How does a nanobody hold on to strands that offer exposed backbone, charged and polar side chains, and only scattered hydrophobic patches? That is the problem posed by this site on a winged helix-turn-helix domain-containing protein from Halomonadaceae. Every structure and outcome here comes from a model's predictions, and none from an experiment.

Target: MTINSTDSASQRIRILARLKRGPVTTLELLQEENILRPGARICELREKGHDIRTHLQDVIDPWGRKHSRVALYYLPTGTNSTKGGV

Starting nanobody: QVQLVESGGGLVQAGGSLRLSCAASRRLSDIYAMAWFRQAPGKEREFVAKILLEINYPTYGDSVKGRFTISRDKGKNTVYLQMDSLKPEDTAVYYCAAGDDNYTNNKEEDFEYWGQGTQVTVSS

Predicted structure:
Amino acid sequence: MTINSTDSASQRIRILARLKRGPVTTLELLQEENILRPGARICELREKGHDIRTHLQDVIDPWGRKHSRVALYYLPTGTNSTKGGV
Amino acid sequence: QVQLVESGGGLVQAGGSLRLSCAASRRLSDIYAMAWFRQAPGKEREFVAKILLEINYPTYGDSVKGRFTISRDKGKNTVYLQMDSLKPEDTAVYYCAAGDDNYTNNKEEDFEYWGQGTQVTVSS
């Protein structure tokens, strides 16, 4: 399994597009966007200059299971820079 | 330290509306979340609503979802609670709270700063 596959660049594009529509959790990235390692992709996007913020909260999934310290990723309100690459 | 001052409480008939305000003594730049809690006589403090300040992202307790709206004035150090369709069971002291940790849930211990409270009384 390669860490540097072209799938990573495609995933970063999708994550950034999703973040522009609003906040998104790691669970939503996994379930709705098929991104298995969302933390790694977020780290890569931050290295490329994107100001992606994290808030942690507990989440109850649709089956009633609790997930602790789930990351909610978001772009700060009022940011005017999306200059980083993917 | 952040000081929080609630206002807007009072007496209202069932089915009525009130708007609570919570003013912070300084800029909210190092506060991640603000919340409203309430405490009826003889009961434990209950979570009502929370807002993530940077993005205005709200969370509500089940008993108030659909009736209450939490919001923030983007240019001010003020958070609001719009309370519609009020019921006698909403009678309580309402407290504003603020948390400076980016890990916050809907529990009293998640918040470091507290207001003095404002009384809301809903008559039948």
């Amino acid at each position: 399994m390669t860490i540097n596959s072209t799938d990573s660049a495609s995933q970063r594009i999708r994550i950034l597009a999703r973040l522009k529509r609003g906040p998104v959790t790691t669970l939503e990235l996994l379930q709705e966007e098929n991104i298995l390692r969302p933390g790694a992709r977020i780290c890569e996007l931050r290295e490329k200059g994107h100001d992606i913020r994290t808030h942690l909260q507990d989440v109850i999934d649709p089956w009633g299971r609790k997930h602790s310290r789930v990351a909610l990723y978001y772009l700060p309100t009022g940011t005017n820079s999306t200059k980083g690459g993917v | 330290q952040v000081q929080l001052v609630e206002s807007g409480g009072g007496l209202v008939q069932a089915g009525g509306s009130l708007r609570l305000s919570c003013a912070a003594s300084r800029r909210l730049s190092d506060i991640y979340a603000m919340a409203w809690f309430r405490q009826a006589p003889g009961k434990e403090r209950e979570f009502v609503a929370k807002i993530l300040l940077e993005i205005n992202y709200p969370t509500y307790g089940d008993s108030v979802k659909g009736r209450f709206t939490i919001s923030r004035d983007k240019g001010k150090n003020t958070v609001y609670l719009q309370m519609d369709s009020l019921k006698p069971e909403d009678t309580a002291v309402y407290y504003c709270a603020a948390g400076d940790d980016n890990y916050t849930n809907n529990k009293e211990e998640d918040f470091e700063y507290w207001g003095q409270g404002t009384q809301v009384t809903v008559s039948s």

Numbering runs sequentially along each chain, without an antibody scheme. Edits always refer to the binder, and each mutant is compared with the parent sequence, meaning the best design so far.

At the start, binder CDR2 covers target P23, H55, L72 and Y74, and its E54 forms a salt bridge with target R53. Binder CDR3 pairs with the backbone of target L56 and hydrogen bonds to target H55 and D58.

What does I55H + Y103F do to the starting design?

Result: The mutant is expected to be a much weaker binder, and no reliable pose emerges. In the parent sequence, I55 rests on target P23 and Y74, while Y103 hydrogen bonds to target D58. One edit puts a polar ring on a hydrophobic patch and the other removes a hydroxyl; either could contribute.

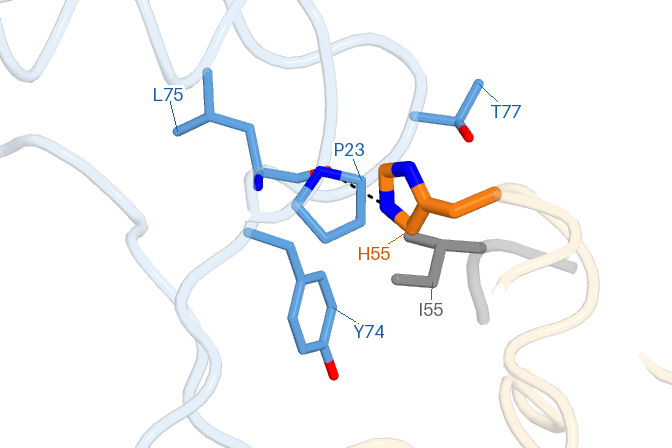
I55H near target P23, Y74, L75 and T77, with the old side chain gray, the new one orange and target residues blue. In every panel, a dashed line is a polar contact in that particular model; the discussion ignores those that don't recur across predictions.

How does Y57R + Y103G fare?

Result: It scores far below the parent sequence, with no dependable placement. Binder Y57 covers target P23 and L72, a nonpolar surface that arginine probably suits poorly. Glycine also removes the ring lying along target L56, Q57, D58 and R69.

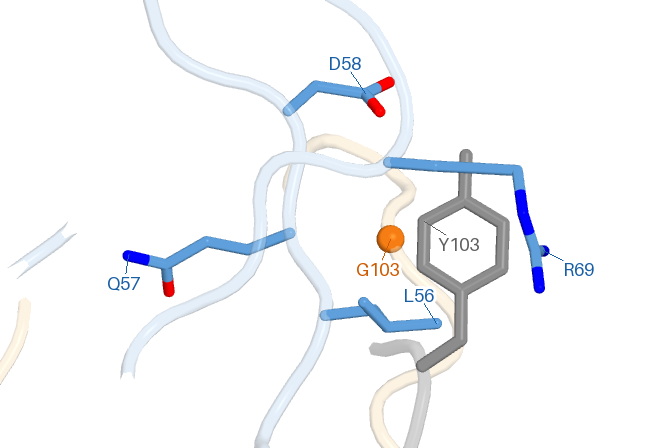
Y103G laid onto the parent pose, beside target L56, Q57, D58 and R69.

What about I55V + N106Q?

Result: This mutant is predicted to bind much more tightly and becomes the parent sequence. Binder V55 touches target P23 and Y74 just as isoleucine does, and neither residue at 106 makes a steady contact. Binder E54 gains a backbone-to-backbone hydrogen bond with target T77. The smaller valine may let CDR2 settle closer, but the contacts explain little of so large a gain.

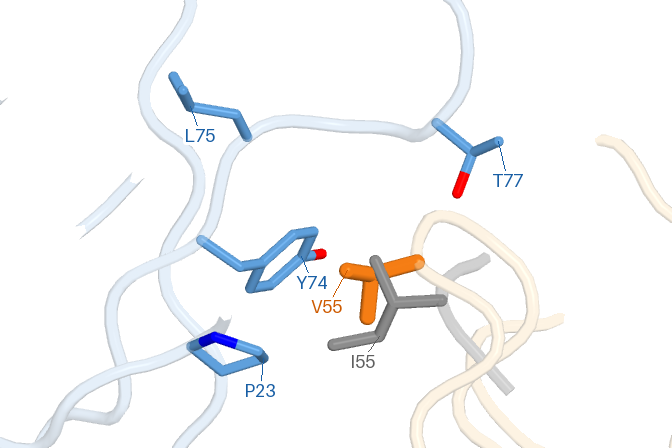
I55V with target P23, Y74, L75 and T77.

Where does L52V + Y57F rank?

Result: It scores far below the parent sequence. Binder V52 still meets target H55, and F57 still covers target P23 and L72. Binder E54 gains packing against target R53 and P76 but loses its backbone pairing with T77, suggesting a subtle loop shift.

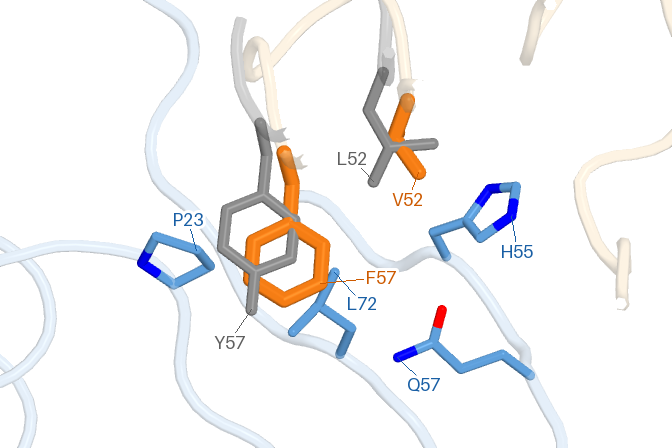
Y57F and L52V with target P23, H55, Q57 and L72.

How does the interface respond to N102I + T104L?

Result: The pair is expected to reduce affinity. Both binder positions keep their backbone hydrogen bonds, and I102 adds packing on target L56. L104 cannot make threonine's hydrogen bond to target H55, although binder Y32 now supplies one. Extra hydrophobic contact does not pay off here, and the cause is unclear.

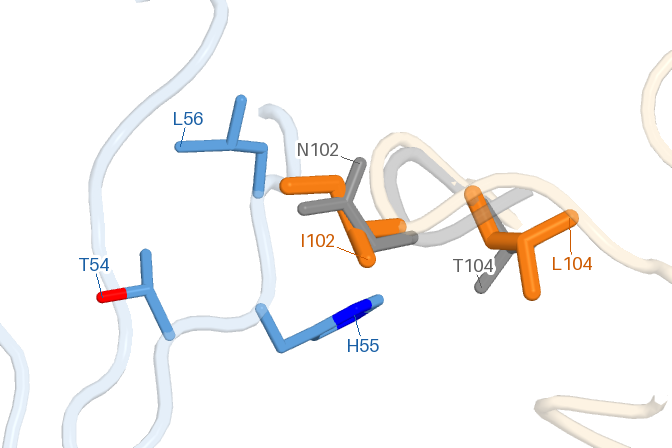
N102I and T104L beside target T54, H55 and L56.

What follows from V55F + Y57L?

Result: The mutant is predicted to bind far more weakly, and its pose is uncertain. Both original side chains share target P23, with binder V55 also touching target Y74 and binder Y57 touching target L72. A ring at 55 may crowd this patch, while leucine at 57 may cover it less well.

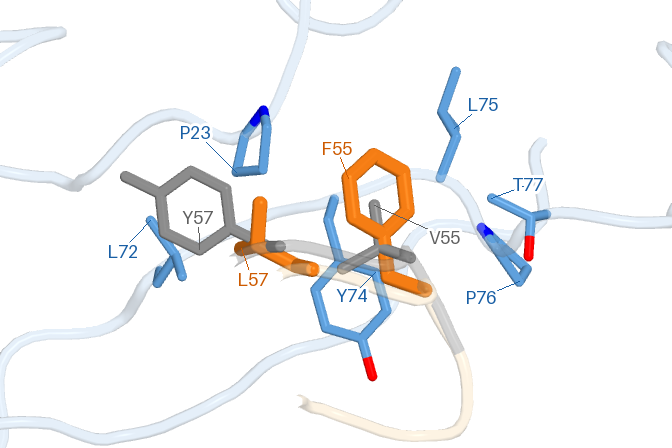
V55F and Y57L with target P23, L72, Y74, L75, P76 and T77.

What is the effect of N56T + Y103S?

Result: A much weaker binder is expected, with no convincing pose. Binder N56 only grazes target T77, whereas Y103 lies along target L56 to D58 and R69. Serine keeps a hydroxyl but has little of tyrosine's reach. Threonine could also alter the CDR2 turn.

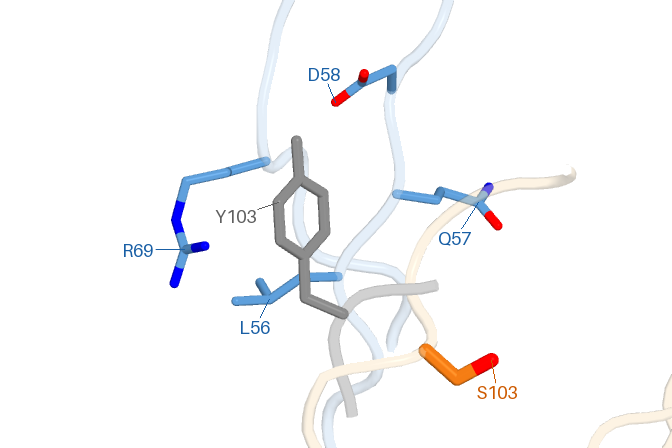
Y103S laid onto the parent pose, near target L56, Q57, D58 and R69.

How does L52V + T104Y compare?

Result: It scores far below the parent sequence, and the model cannot place it reliably. Binder L52 and T104 both rest on target H55. Shortening one while giving the other a rigid ring plausibly spoils the fit around that histidine.

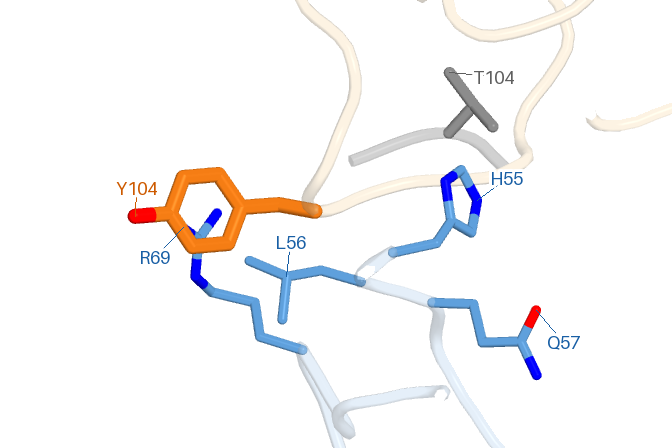
T104Y laid onto the parent pose, with target H55, L56, Q57 and R69.

What happens with Y103F + T104V?

Result: These edits are expected to reduce affinity sharply, and they leave no trustworthy pose. Each roughly preserves shape but removes a hydroxyl, one bonded to target D58 and the other to target H55. Losing both without a replacement may be the cost, though neither is shown to be essential.

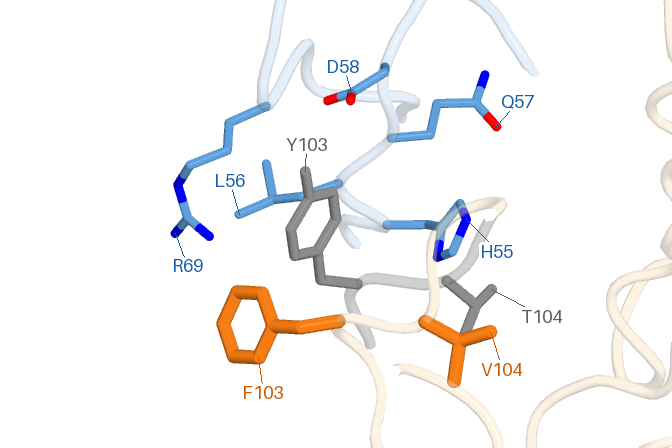
Y103F and T104V with target H55, L56, Q57, D58 and R69.

And N102D + N105D?

Result: The mutant is predicted to bind much more weakly, without a settled pose. Binder N102 bonds to target H55 and L56 through its backbone, and N105 hydrogen bonds to target D58. Aspartate at 105 lacks the amide donor and brings like charges together, so repulsion is a reasonable inference.

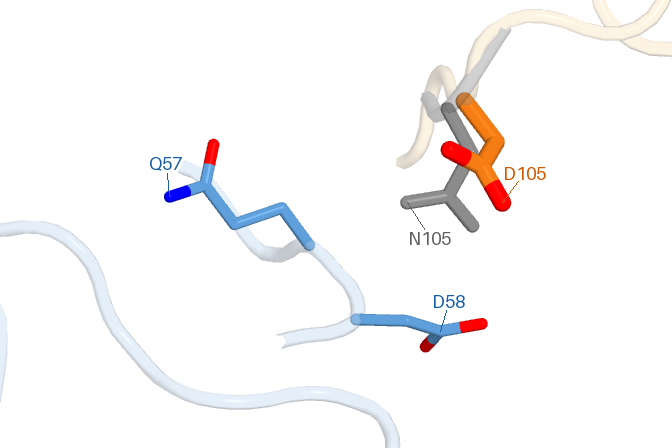
N105D laid onto the parent pose, next to target Q57 and D58.

What does Y57F + T104M bring?

Result: It is expected to be a stronger binder and is carried forward. Binder F57 retains the packing on target P23 and L72. M104 gives up threonine's hydrogen bond to target H55 but keeps the packing there and the backbone pairing with target L56. Binder Y32 now packs and hydrogen bonds against target H55, and N102 bonds to the backbone of target T54. Y32 makes the same move with N102I + T104L, so that alone cannot explain the gain; flexible methionine may simply fit better.

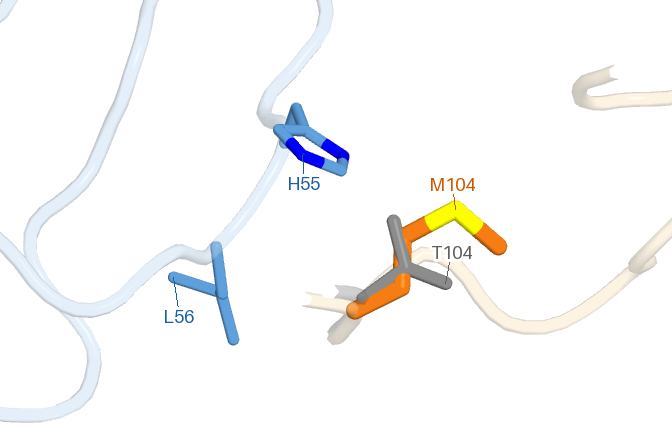
T104M beside target H55 and L56.

How does Y103F + N105W perform?

Result: A far weaker binder is predicted, and no clear pose is found. Binder Y103 and N105 both hydrogen bond to target D58. The edits remove the tyrosine hydroxyl and swap a small amide for a bulky indole, which may leave that aspartate poorly partnered.

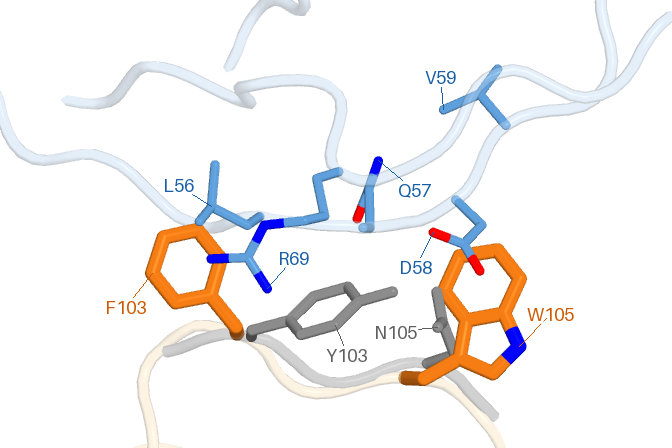
N105W and Y103F laid onto the parent pose, with target L56, Q57, D58, V59 and R69.

What comes of N102F + Y103W?

Result: This mutant scores far below the parent sequence and has no reliable pose. Phenylalanine cannot make binder N102's side-chain bond to the backbone of target T54. Two enlarged neighbours may also obstruct the approach of CDR3 to the target strand.

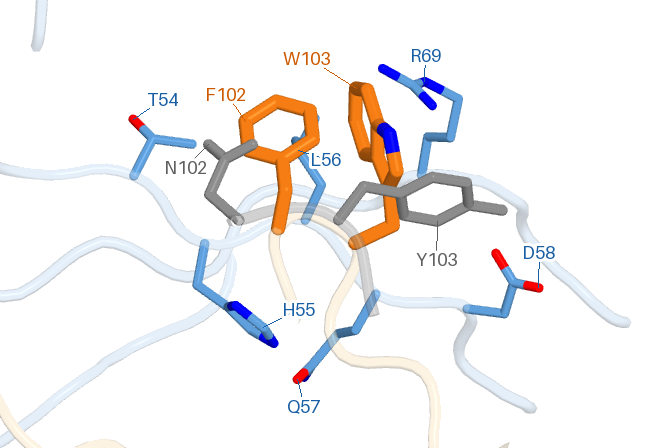
Y103W and N102F laid onto the parent pose, with target T54, H55, L56, Q57, D58 and R69.

What does F57Y + Y103R change?

Result: The pair is expected to enhance affinity, giving a new parent sequence. Binder Y57 covers target P23 and L72 as phenylalanine does, while R103 makes no steady contact, so tyrosine's contacts at 103 are dispensable in this setting. Binder K50 and T59 gain hydrogen bonds to target Q57. Binder E54 gains packing on target P76 but loses its salt bridge to R53, its bond to Y74 and its backbone pairing with T77. The benefit seems to come from a rearranged interface, and neither edit can claim it alone.

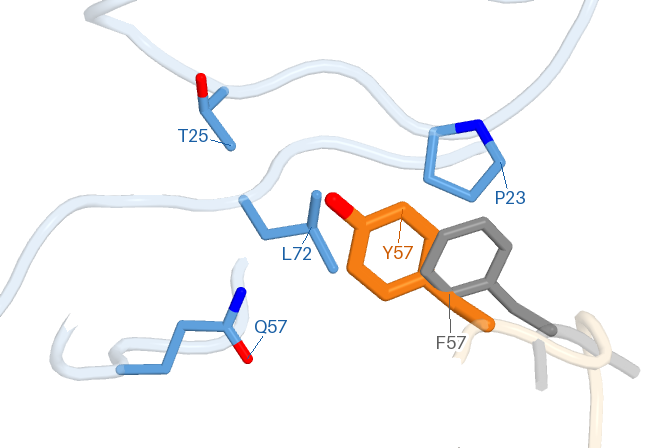
F57Y with target P23, T25, Q57 and L72.

How does Y32N + K50T turn out?

Result: It is predicted to bind far more weakly. Binder Y32 and K50 both hydrogen bond to target H55, and K50 also reaches target Q57; their shorter replacements make no steady contact. Binder N102 loses its bonds to target T54 and H55, and M104 leaves target R69. A new backbone bond from binder D101 to target H55 apparently cannot compensate.

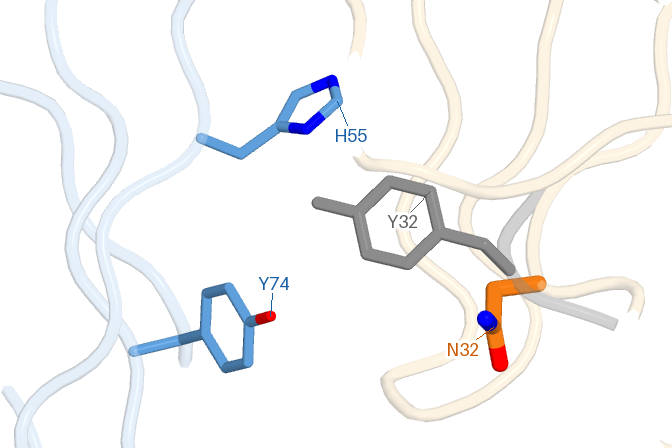
Y32N near target H55 and Y74.

What about Y32D + Q106M?

Result: A large drop in affinity is expected, with no dependable pose. Aspartate removes the binder ring lying on target H55. Binder Q106, which in this parent sequence packs on target Q57 and D58 and bonds to the D58 backbone, loses its amide. Both losses could matter.

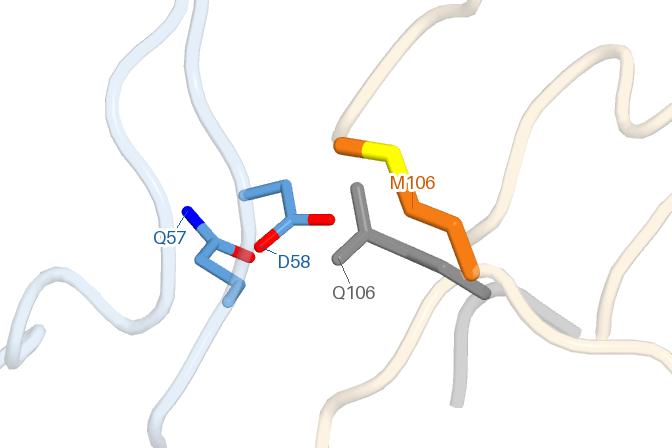
Q106M laid onto the parent pose, beside target Q57 and D58.

Where does L52D + V55I fall?

Result: It scores far below the parent sequence and adopts a different pose. Binder D52 abandons leucine's packing on target H55 and only brushes target L72. Binder I55 touches target H55 as well as P23 and Y74. Since the starting design also has I55, the new charge is the likelier cause of the shift.

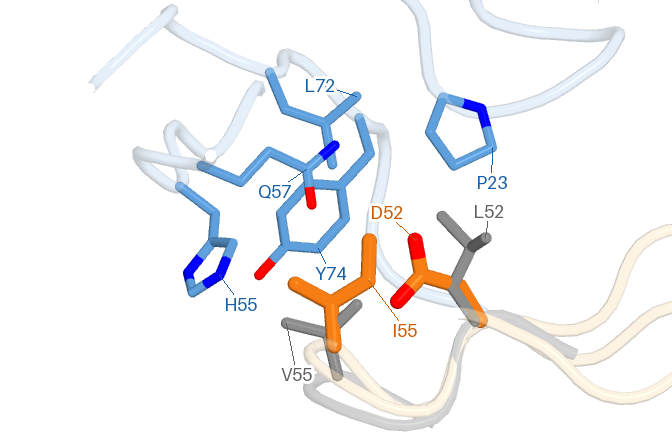
V55I and L52D, with the parent binder laid onto the new pose, near target P23, H55, Q57, L72 and Y74.

What is the outcome of Y57F + Q106L?

Result: The mutant is expected to be a much weaker binder and cannot be placed with confidence. Phenylalanine at binder position 57 covers target P23 and L72 in earlier mutants. Suspicion therefore falls more on leucine, which cannot make Q106's side-chain bond to the backbone of target D58.

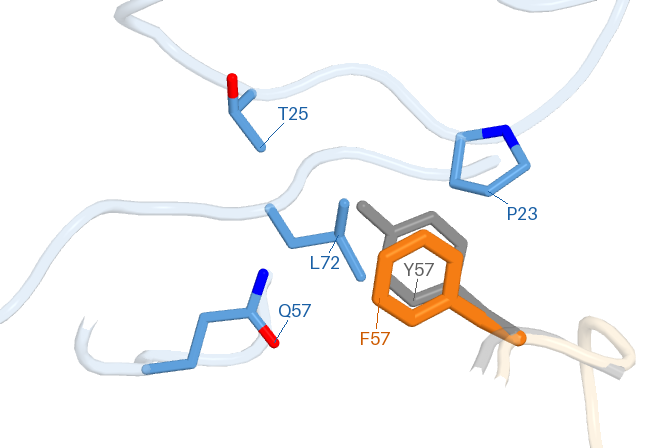
Y57F with target P23, T25, Q57 and L72.

The best design overall is the one produced by F57Y + Y103R. It differs from the start by I55V + Y103R + T104M + N106Q, scores far above it, and has a confidently predicted interface.

Final nanobody: QVQLVESGGGLVQAGGSLRLSCAASRRLSDIYAMAWFRQAPGKEREFVAKILLEVNYPTYGDSVKGRFTISRDKGKNTVYLQMDSLKPEDTAVYYCAAGDDNRMNQKEEDFEYWGQGTQVTVSS

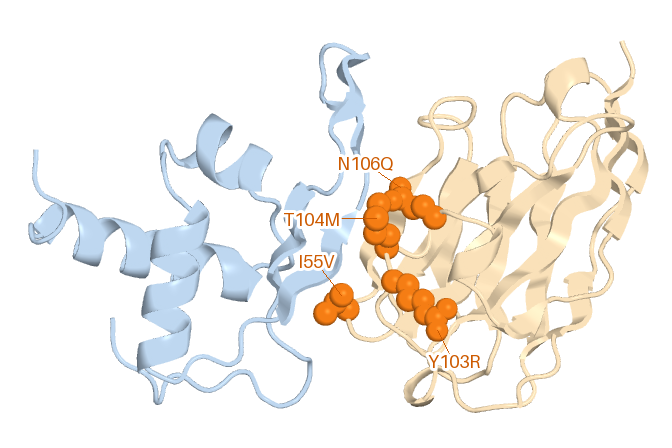
The whole final complex, with the target pale blue, the binder pale orange and the side chains that differ from the start as orange spheres.

The predictions favor a binder that surrounds target H55, with tyrosine at binder position 32, lysine at 50, leucine at 52 and asparagines at 102 and 105. Flexible methionine at 104 bonds to that histidine through its backbone and packs on target L56, Q57 and R69. Target Q57 and D58 call for polar partners, supplied by binder K50, T59 and Q106. The patch of target P23, L72 and Y74 suits a small hydrophobic residue at binder 55 and an aromatic ring at 57, while binder E54 holds target P76 and T77. Arginine is the favored residue at 103, though it has no steady contact.

Because the edits come in pairs, the cautions are inferences. The predictions discourage acidic residues at binder 32, 52, 102 and 105, larger rings at 55 and across 102 to 105, shorter side chains at 32, 50 and 52, and hydrophobic replacements for Q106.